Mutating a minibinder against a PhnB-like domain protein

The target is a PhnB-like domain-containing protein from the Terrabacteria group.

Target sequence: MRTLEACLHFDGNCREVLDFYRSVFGGDHLILQTFGDGSPDMVVPESEHHKIMHATLNVGDGILMGSDIPTNMADCIRLSLVVGNNISLSYSPPSKADTNELFAKLSARDKVTMPPREIFWGTYFGTCTDRFGIHWQLNCNPSQG

Starting binder: SPPFYVTRISPDLLVIYHMGILRLYRLTPREAARLRNPEDIRRFIARELRREGINATVYVLKPKIQ

Nothing here was measured: the structures and the effects on binding are all computed predictions.

1. Y5H changed a tyrosine in the binder's first strand that lay against the target's Gly38, Met42 and Met53. The predicted call was that binding went up, and this variant became the reference. His5 kept those neighbors and added hydrogen bonds to the target's Ser39, including its backbone. Elsewhere, binder Ile9 gained a backbone hydrogen bond to target His29, Tyr17 reached target Met42, and Leu22 reached target Cys7. The smaller ring probably suited this spot because it offers polar nitrogens to the loop while still presenting a flat face to the methionines.

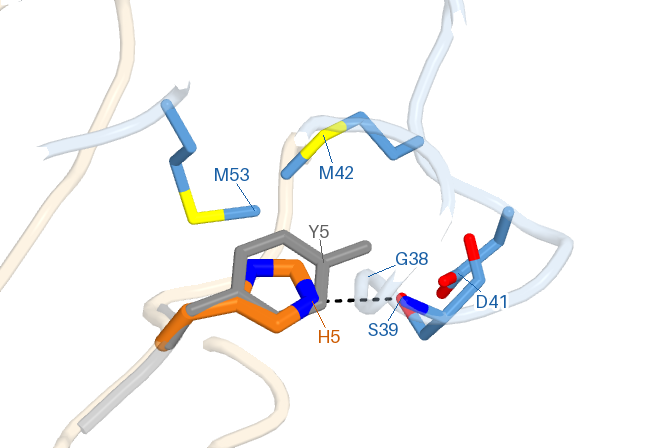
Y5H beside target Gly38, Ser39, Asp41, Met42 and Met53, with the old side chain in gray, the new one in orange and the target's residues in blue. Throughout, dashed lines are the polar contacts of just the one model drawn; only those that persist from model to model count as bonds in the text.

2. Y17F removed the hydroxyl from a second-strand tyrosine that sat among the target's Phe35, Met42 and Met53. Its modelled binding was weaker than that of the reference, so Tyr17 stayed. Phe17 held the same partners and also touched target Met73, while binder Ile65 gained target His29 and Leu22 lost target Cys7. Phenylalanine looks a natural fit for such greasy surroundings, and the tyrosine had shown no hydrogen bond to the target, so the contacts leave the drop largely unexplained.

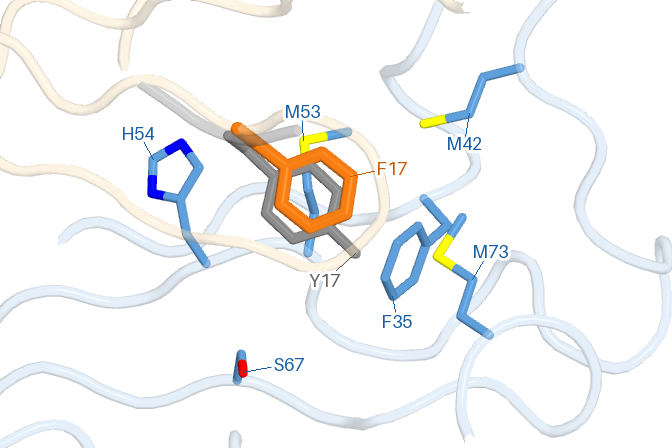
Y17F with target Phe35, Met42, Met53 and Met73.

3. T28Y put a large aromatic at a binder loop position that had no lasting contact with the target. Predicted binding stayed about where it was, and the mutation was not kept. Tyr28 found no consistent partner either, so the extra surface presumably had nothing to bury itself against.

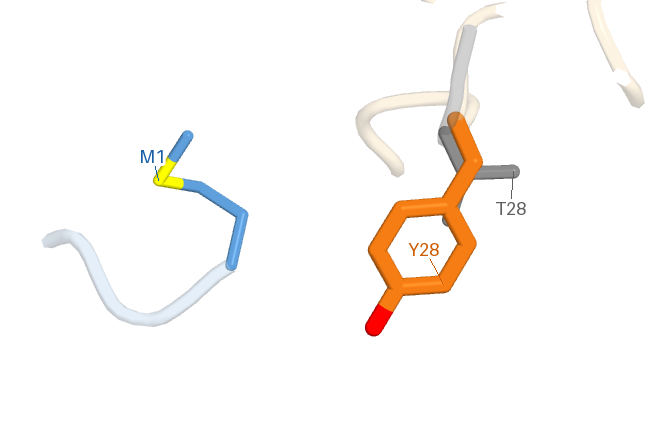
Y28 replacing the threonine in T28Y, with target Met1.

4. Y59Q replaced a fourth-strand tyrosine that rested on the target's Ser39 and Asp41 and hydrogen-bonded to the latter. The computed verdict was that binding went down, and the reference was unchanged. Gln59 stayed against Ser39 and bonded to its backbone, but no longer reached Asp41, and binder His5 lost one of its bonds to Ser39. A flexible amide was probably a poor substitute for a broad, rigid ring lying along this target loop.

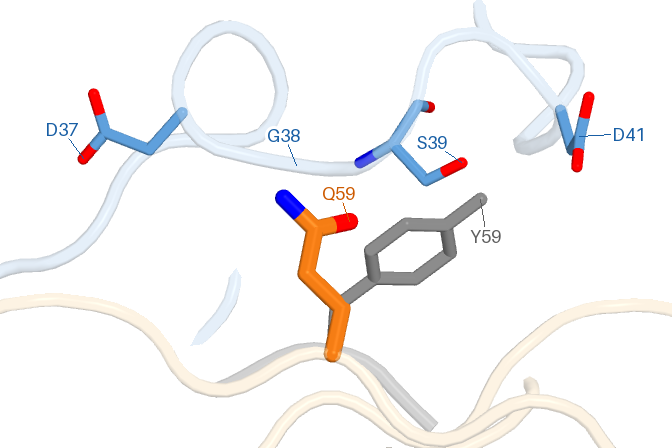
Y59Q next to target Asp37, Gly38, Ser39 and Asp41.

5. Y17L/I65R changed both the binder tyrosine beside target Phe35, Met42 and Met53 and an isoleucine in the binder's tail that leaned on target Ile31. This variant's predicted binding was far weaker than the reference's, and it was dropped. The complex could not be modelled with confidence, so there were no new contacts to interpret. Leucine may have underfilled the ring's space, or arginine may have been a bad match for a hydrophobic partner, but the pair cannot be separated.

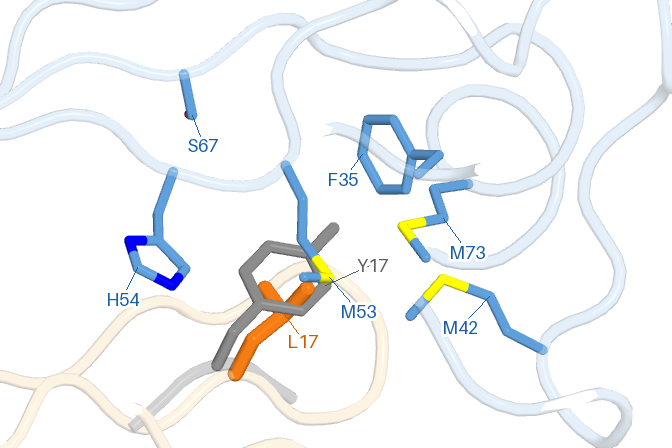
The Y17L mutation with target Phe35, Met42, Met53 and Met73.

6. R26L swapped a third-strand arginine that only grazed the target's Met1, Thr3 and Glu5. Here, modelled binding got worse, and Arg26 was retained. Leu26 just brushed Met1, although binder Ile65 picked up target His29. A positive charge near Glu5 may have been useful even without a stable salt bridge, since electrostatic attraction does not require close contact.

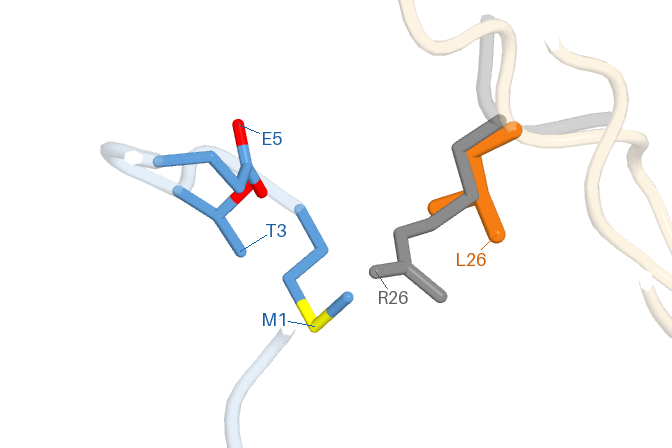
R26L near target Met1, Thr3 and Glu5.

7. K64M altered a tail lysine whose backbone hydrogen-bonded to the target's Leu32 and Gln33, and whose side chain lay along Gln33 and formed a salt bridge with target Asp37. The prediction was that binding fell, so the lysine stayed. Met64 preserved the backbone bonds and the Gln33 contact but lost Asp37 entirely. Methionine mimics much of lysine's shape without its charge, which makes the missing salt bridge the likely cause.

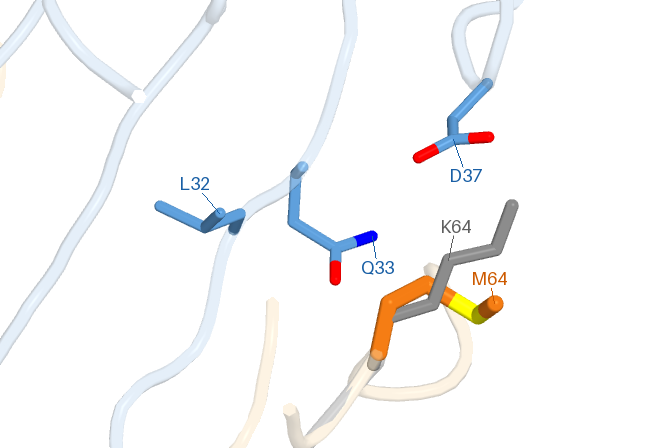
K64M with target Leu32, Gln33 and Asp37.

8. P3K changed a proline at the start of the binder's first strand that touched the target's Asp41 and Met42. Its computed binding was on par with the reference's, and it was not adopted. Lys3 made a salt bridge to Asp41 but gave up Met42. Binder Tyr17 also lost Met42, and binder Tyr59 no longer rested on Asp41. The new charge pair seems to have roughly offset the lost packing.

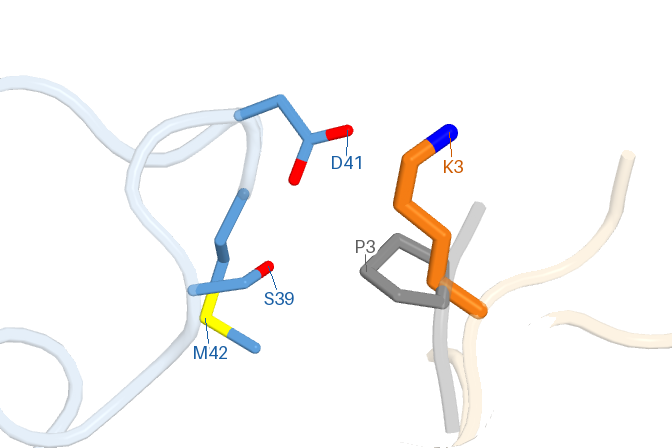
P3K beside target Ser39, Asp41 and Met42.

9. P3R placed arginine at the same binder position, where proline still contacted target Asp41 and Met42. Predicted binding held roughly steady, and Pro3 remained. Arg3 reproduced the lysine's salt bridge to Asp41, along with the same losses. With two different cations giving one answer, the trade itself was probably the limitation, rather than the shape of the charged group.

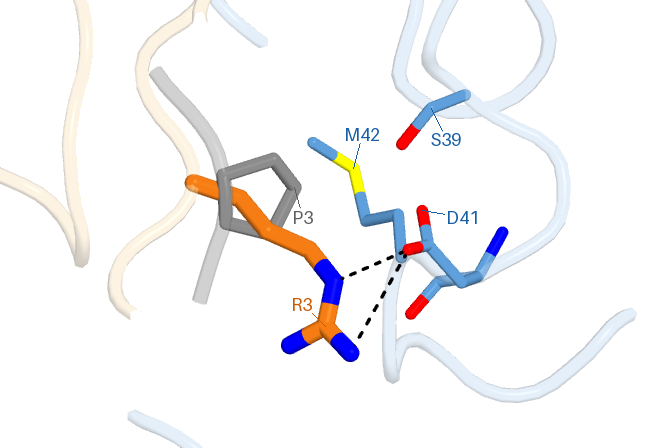
P3R beside target Ser39, Asp41 and Met42.

10. L24Q/R26Y changed two third-strand residues: a leucine against the target's Glu5 and Met65, and the arginine that skimmed target Met1, Thr3 and Glu5. The call from the prediction was that binding dropped, and neither mutation was kept. Gln24 hydrogen-bonded to Glu5 and still touched Met65, while Tyr26 bonded to Thr3 and Glu5. Binder Leu22, however, lost target Cys7 and Ser67. Exposed hydrogen bonds compete with water and may not have repaid that loss. Removing the arginine could also have mattered, as in R26L.

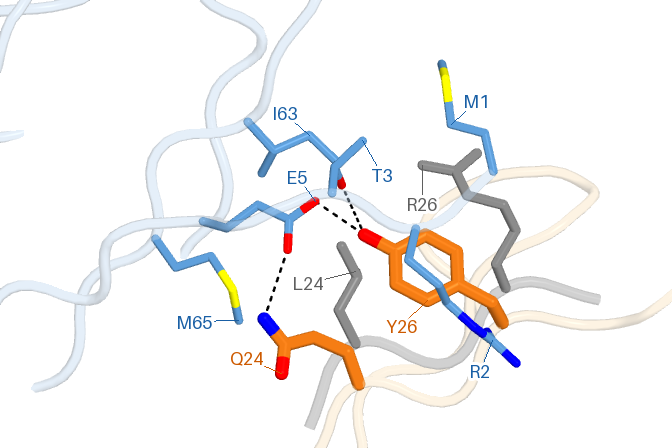
L24Q/R26Y with target Thr3, Glu5 and Met65.

11. M19W/L61A enlarged a binder loop methionine that lightly touched target Met73 and shrank a fourth-strand leucine seated against target Asp37 and Met53. Modelled binding came out weaker than for the reference, and the variant was set aside. Trp19 found no stable partner, and Ala61 only grazed target Gln33. Binder His5, Tyr17 and Tyr59 also lost contacts with target Ser39, Met42 and Asp41, respectively. A gap left by the leucine could have loosened that cluster, though the tryptophan may share the blame.

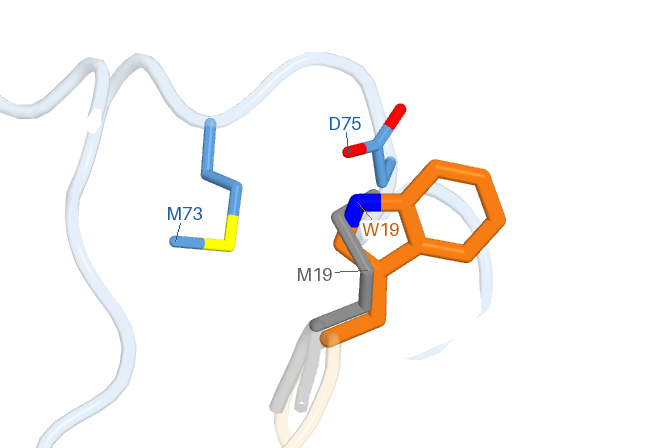
The M19W mutation with target Met73 and Asp75.

12. G20T/I54V changed a binder loop glycine that hardly met the target's His9 and Met73, plus a loop isoleucine with no regular target contact. With this pair, predicted binding got better, and both mutations went into the new reference. Thr20 settled against target Met73 and Ile77, and the neighboring binder Met19 now engaged Met73 too. Val54 remained out of contact. A small branched side chain filling space beside a hydrophobic helix is a plausible explanation, but neither mutation was tested alone.

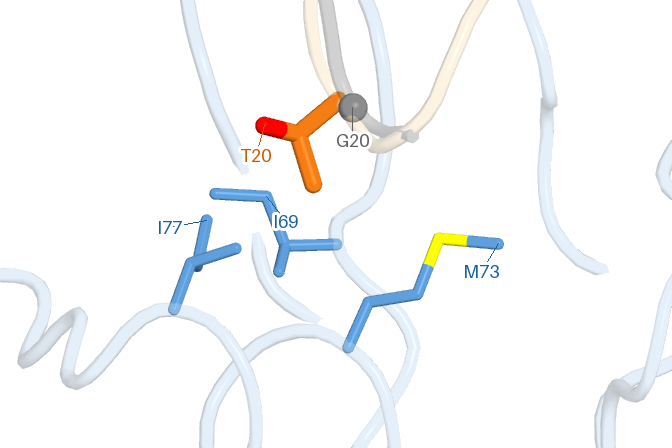
The G20T mutation with target Ile69, Met73 and Ile77.

13. T7Y replaced a first-strand threonine that fitted against the target's Gln33 and His54 and hydrogen-bonded to the histidine. The computed result was that binding went down sharply, so Thr7 stayed. Tyr7 touched both residues and also target Met53, but the hydrogen bond was gone. Binder Pro3 lost target Met42, Leu22 lost target Met65, and Leu61 lost target Met53. Such scattered losses suggest that the ring was too large for this central site and wedged the surfaces apart.

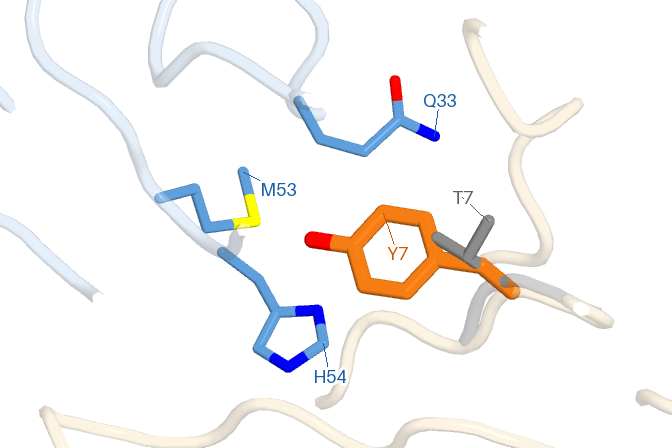
T7Y with target Gln33, Met53 and His54.

14. P3L put leucine in place of the binder proline next to target Asp41 and Met42. This variant's binding was predicted to be stronger than the reference's, and it became the reference in turn. Leu3 kept both partners and added target Ser39. Binder Tyr59 shifted onto target Gly38 and Pro40, giving up Asp41 and its hydrogen bond, and binder His5 kept only its bond to the backbone of Ser39. Unlike lysine and arginine, leucine held on to Met42, so nonpolar coverage of this loop probably counted for more than pairing with its acid.

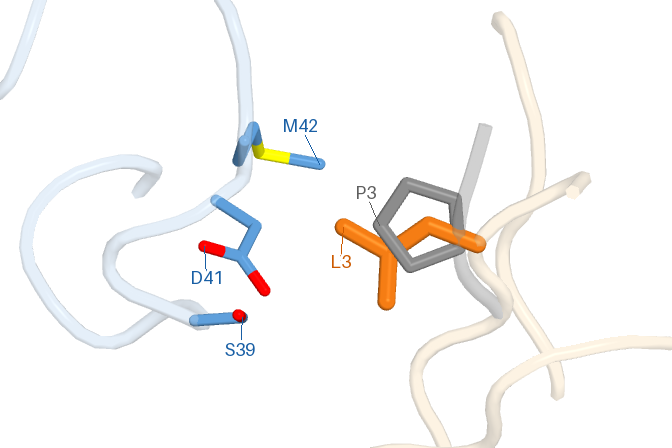
P3L beside target Ser39, Asp41 and Met42.

15. S10A/R36K changed a first-strand serine and a loop arginine of the binder, neither in sustained contact with the target. Modelled binding stayed much the same, and the pair was not carried forward. Ala10 and Lys36 made no lasting contacts either. Binder Thr20 gained target Ile69, with no evident benefit.

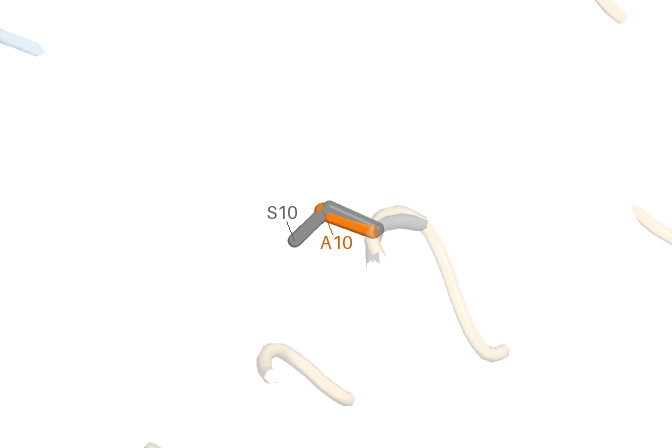
The S10A mutation, with no target residue near enough to draw.

16. R47S removed a charge from the binder's second helix, where the arginine had no consistent target partner. The predicted call was flat, and the reference stood. Ser47 was likewise out of contact, so this position apparently contributed little to recognition.

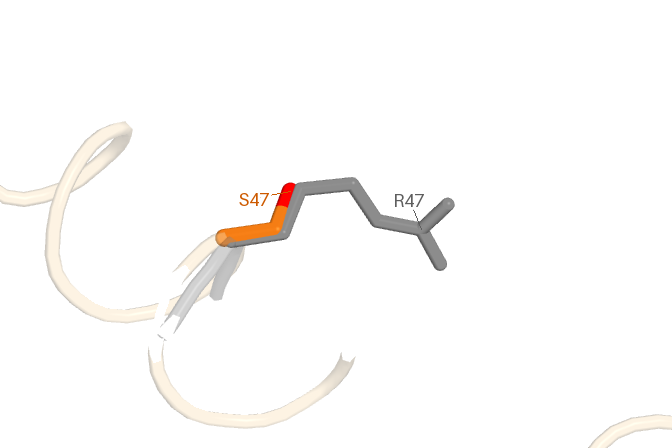
R47S, with no target residue within drawing range.

17. S10A by itself took the hydroxyl off the binder's first-strand serine, which had not engaged the target. Its computed binding was about level with the reference's, and it was not kept. Ala10 stayed clear of the target, and binder Thr20 again reached target Ile69. That extra contact therefore did not need R36K, and again it brought no clear gain.

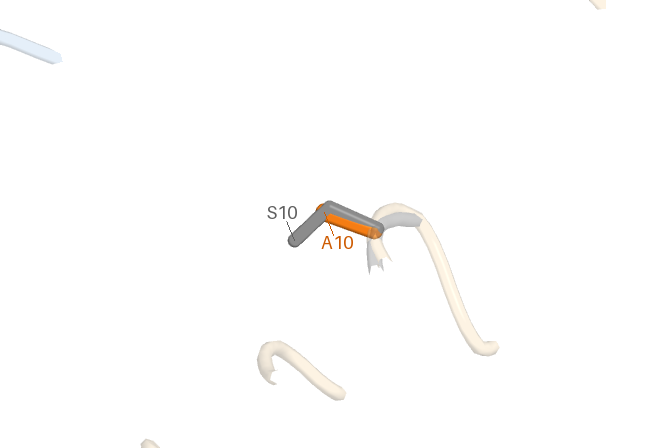
S10A as a single mutation, with no target residue close enough to show.

The best design overall was variant 14, carrying P3L/Y5H/G20T/I54V. Its interface was modelled with confidence, and its predicted binding was far better than that of the starting binder.

Final binder: SPLFHVTRISPDLLVIYHMTILRLYRLTPREAARLRNPEDIRRFIARELRREGVNATVYVLKPKIQ

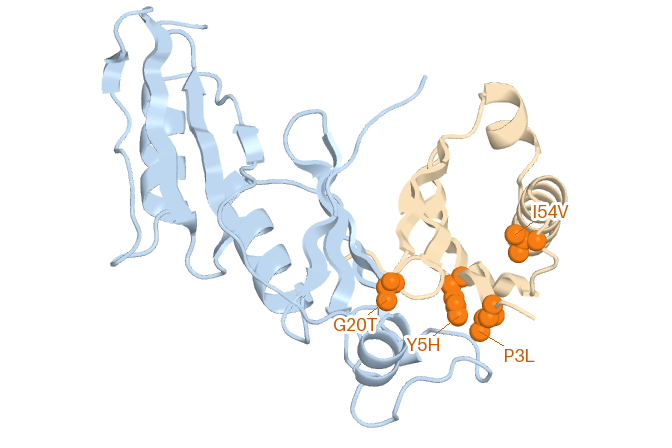
The whole final complex, with the target in pale blue, the binder in pale orange and the side chains that differ from the start as orange spheres.

The predictions favored a binder that covered the target's Gly38 to Met42 loop and nearby Met53 with snugly fitting side chains: nonpolar leucine at binder position 3, hydrogen-bonding histidine at 5, and tyrosines at 17 and 59. Position 7 wanted a small polar residue to bond with target His54, and position 64 a positive charge for target Asp37. Arginine was preferred at 26, near target Glu5. Thr20 against target Met73 and Ile77, and the leucines at 24 and 61, also looked useful, though that evidence came only from double mutants. Binder Ile9, Val15, Leu22 and the tail's backbone bonds to target Leu30, Leu32 and Gln33 rounded out the modelled interface without being tested directly.

The predictions argued most strongly against a bulky ring at binder position 7 and the Y17L/I65R combination, and also against removing the hydroxyl at 17, the ring at 59 or the charge at 64. New salt bridges or hydrogen bonds did not help in the variants that gave up hydrophobic packing, and the changes at binder positions 10, 28, 36 and 47 made little predicted difference.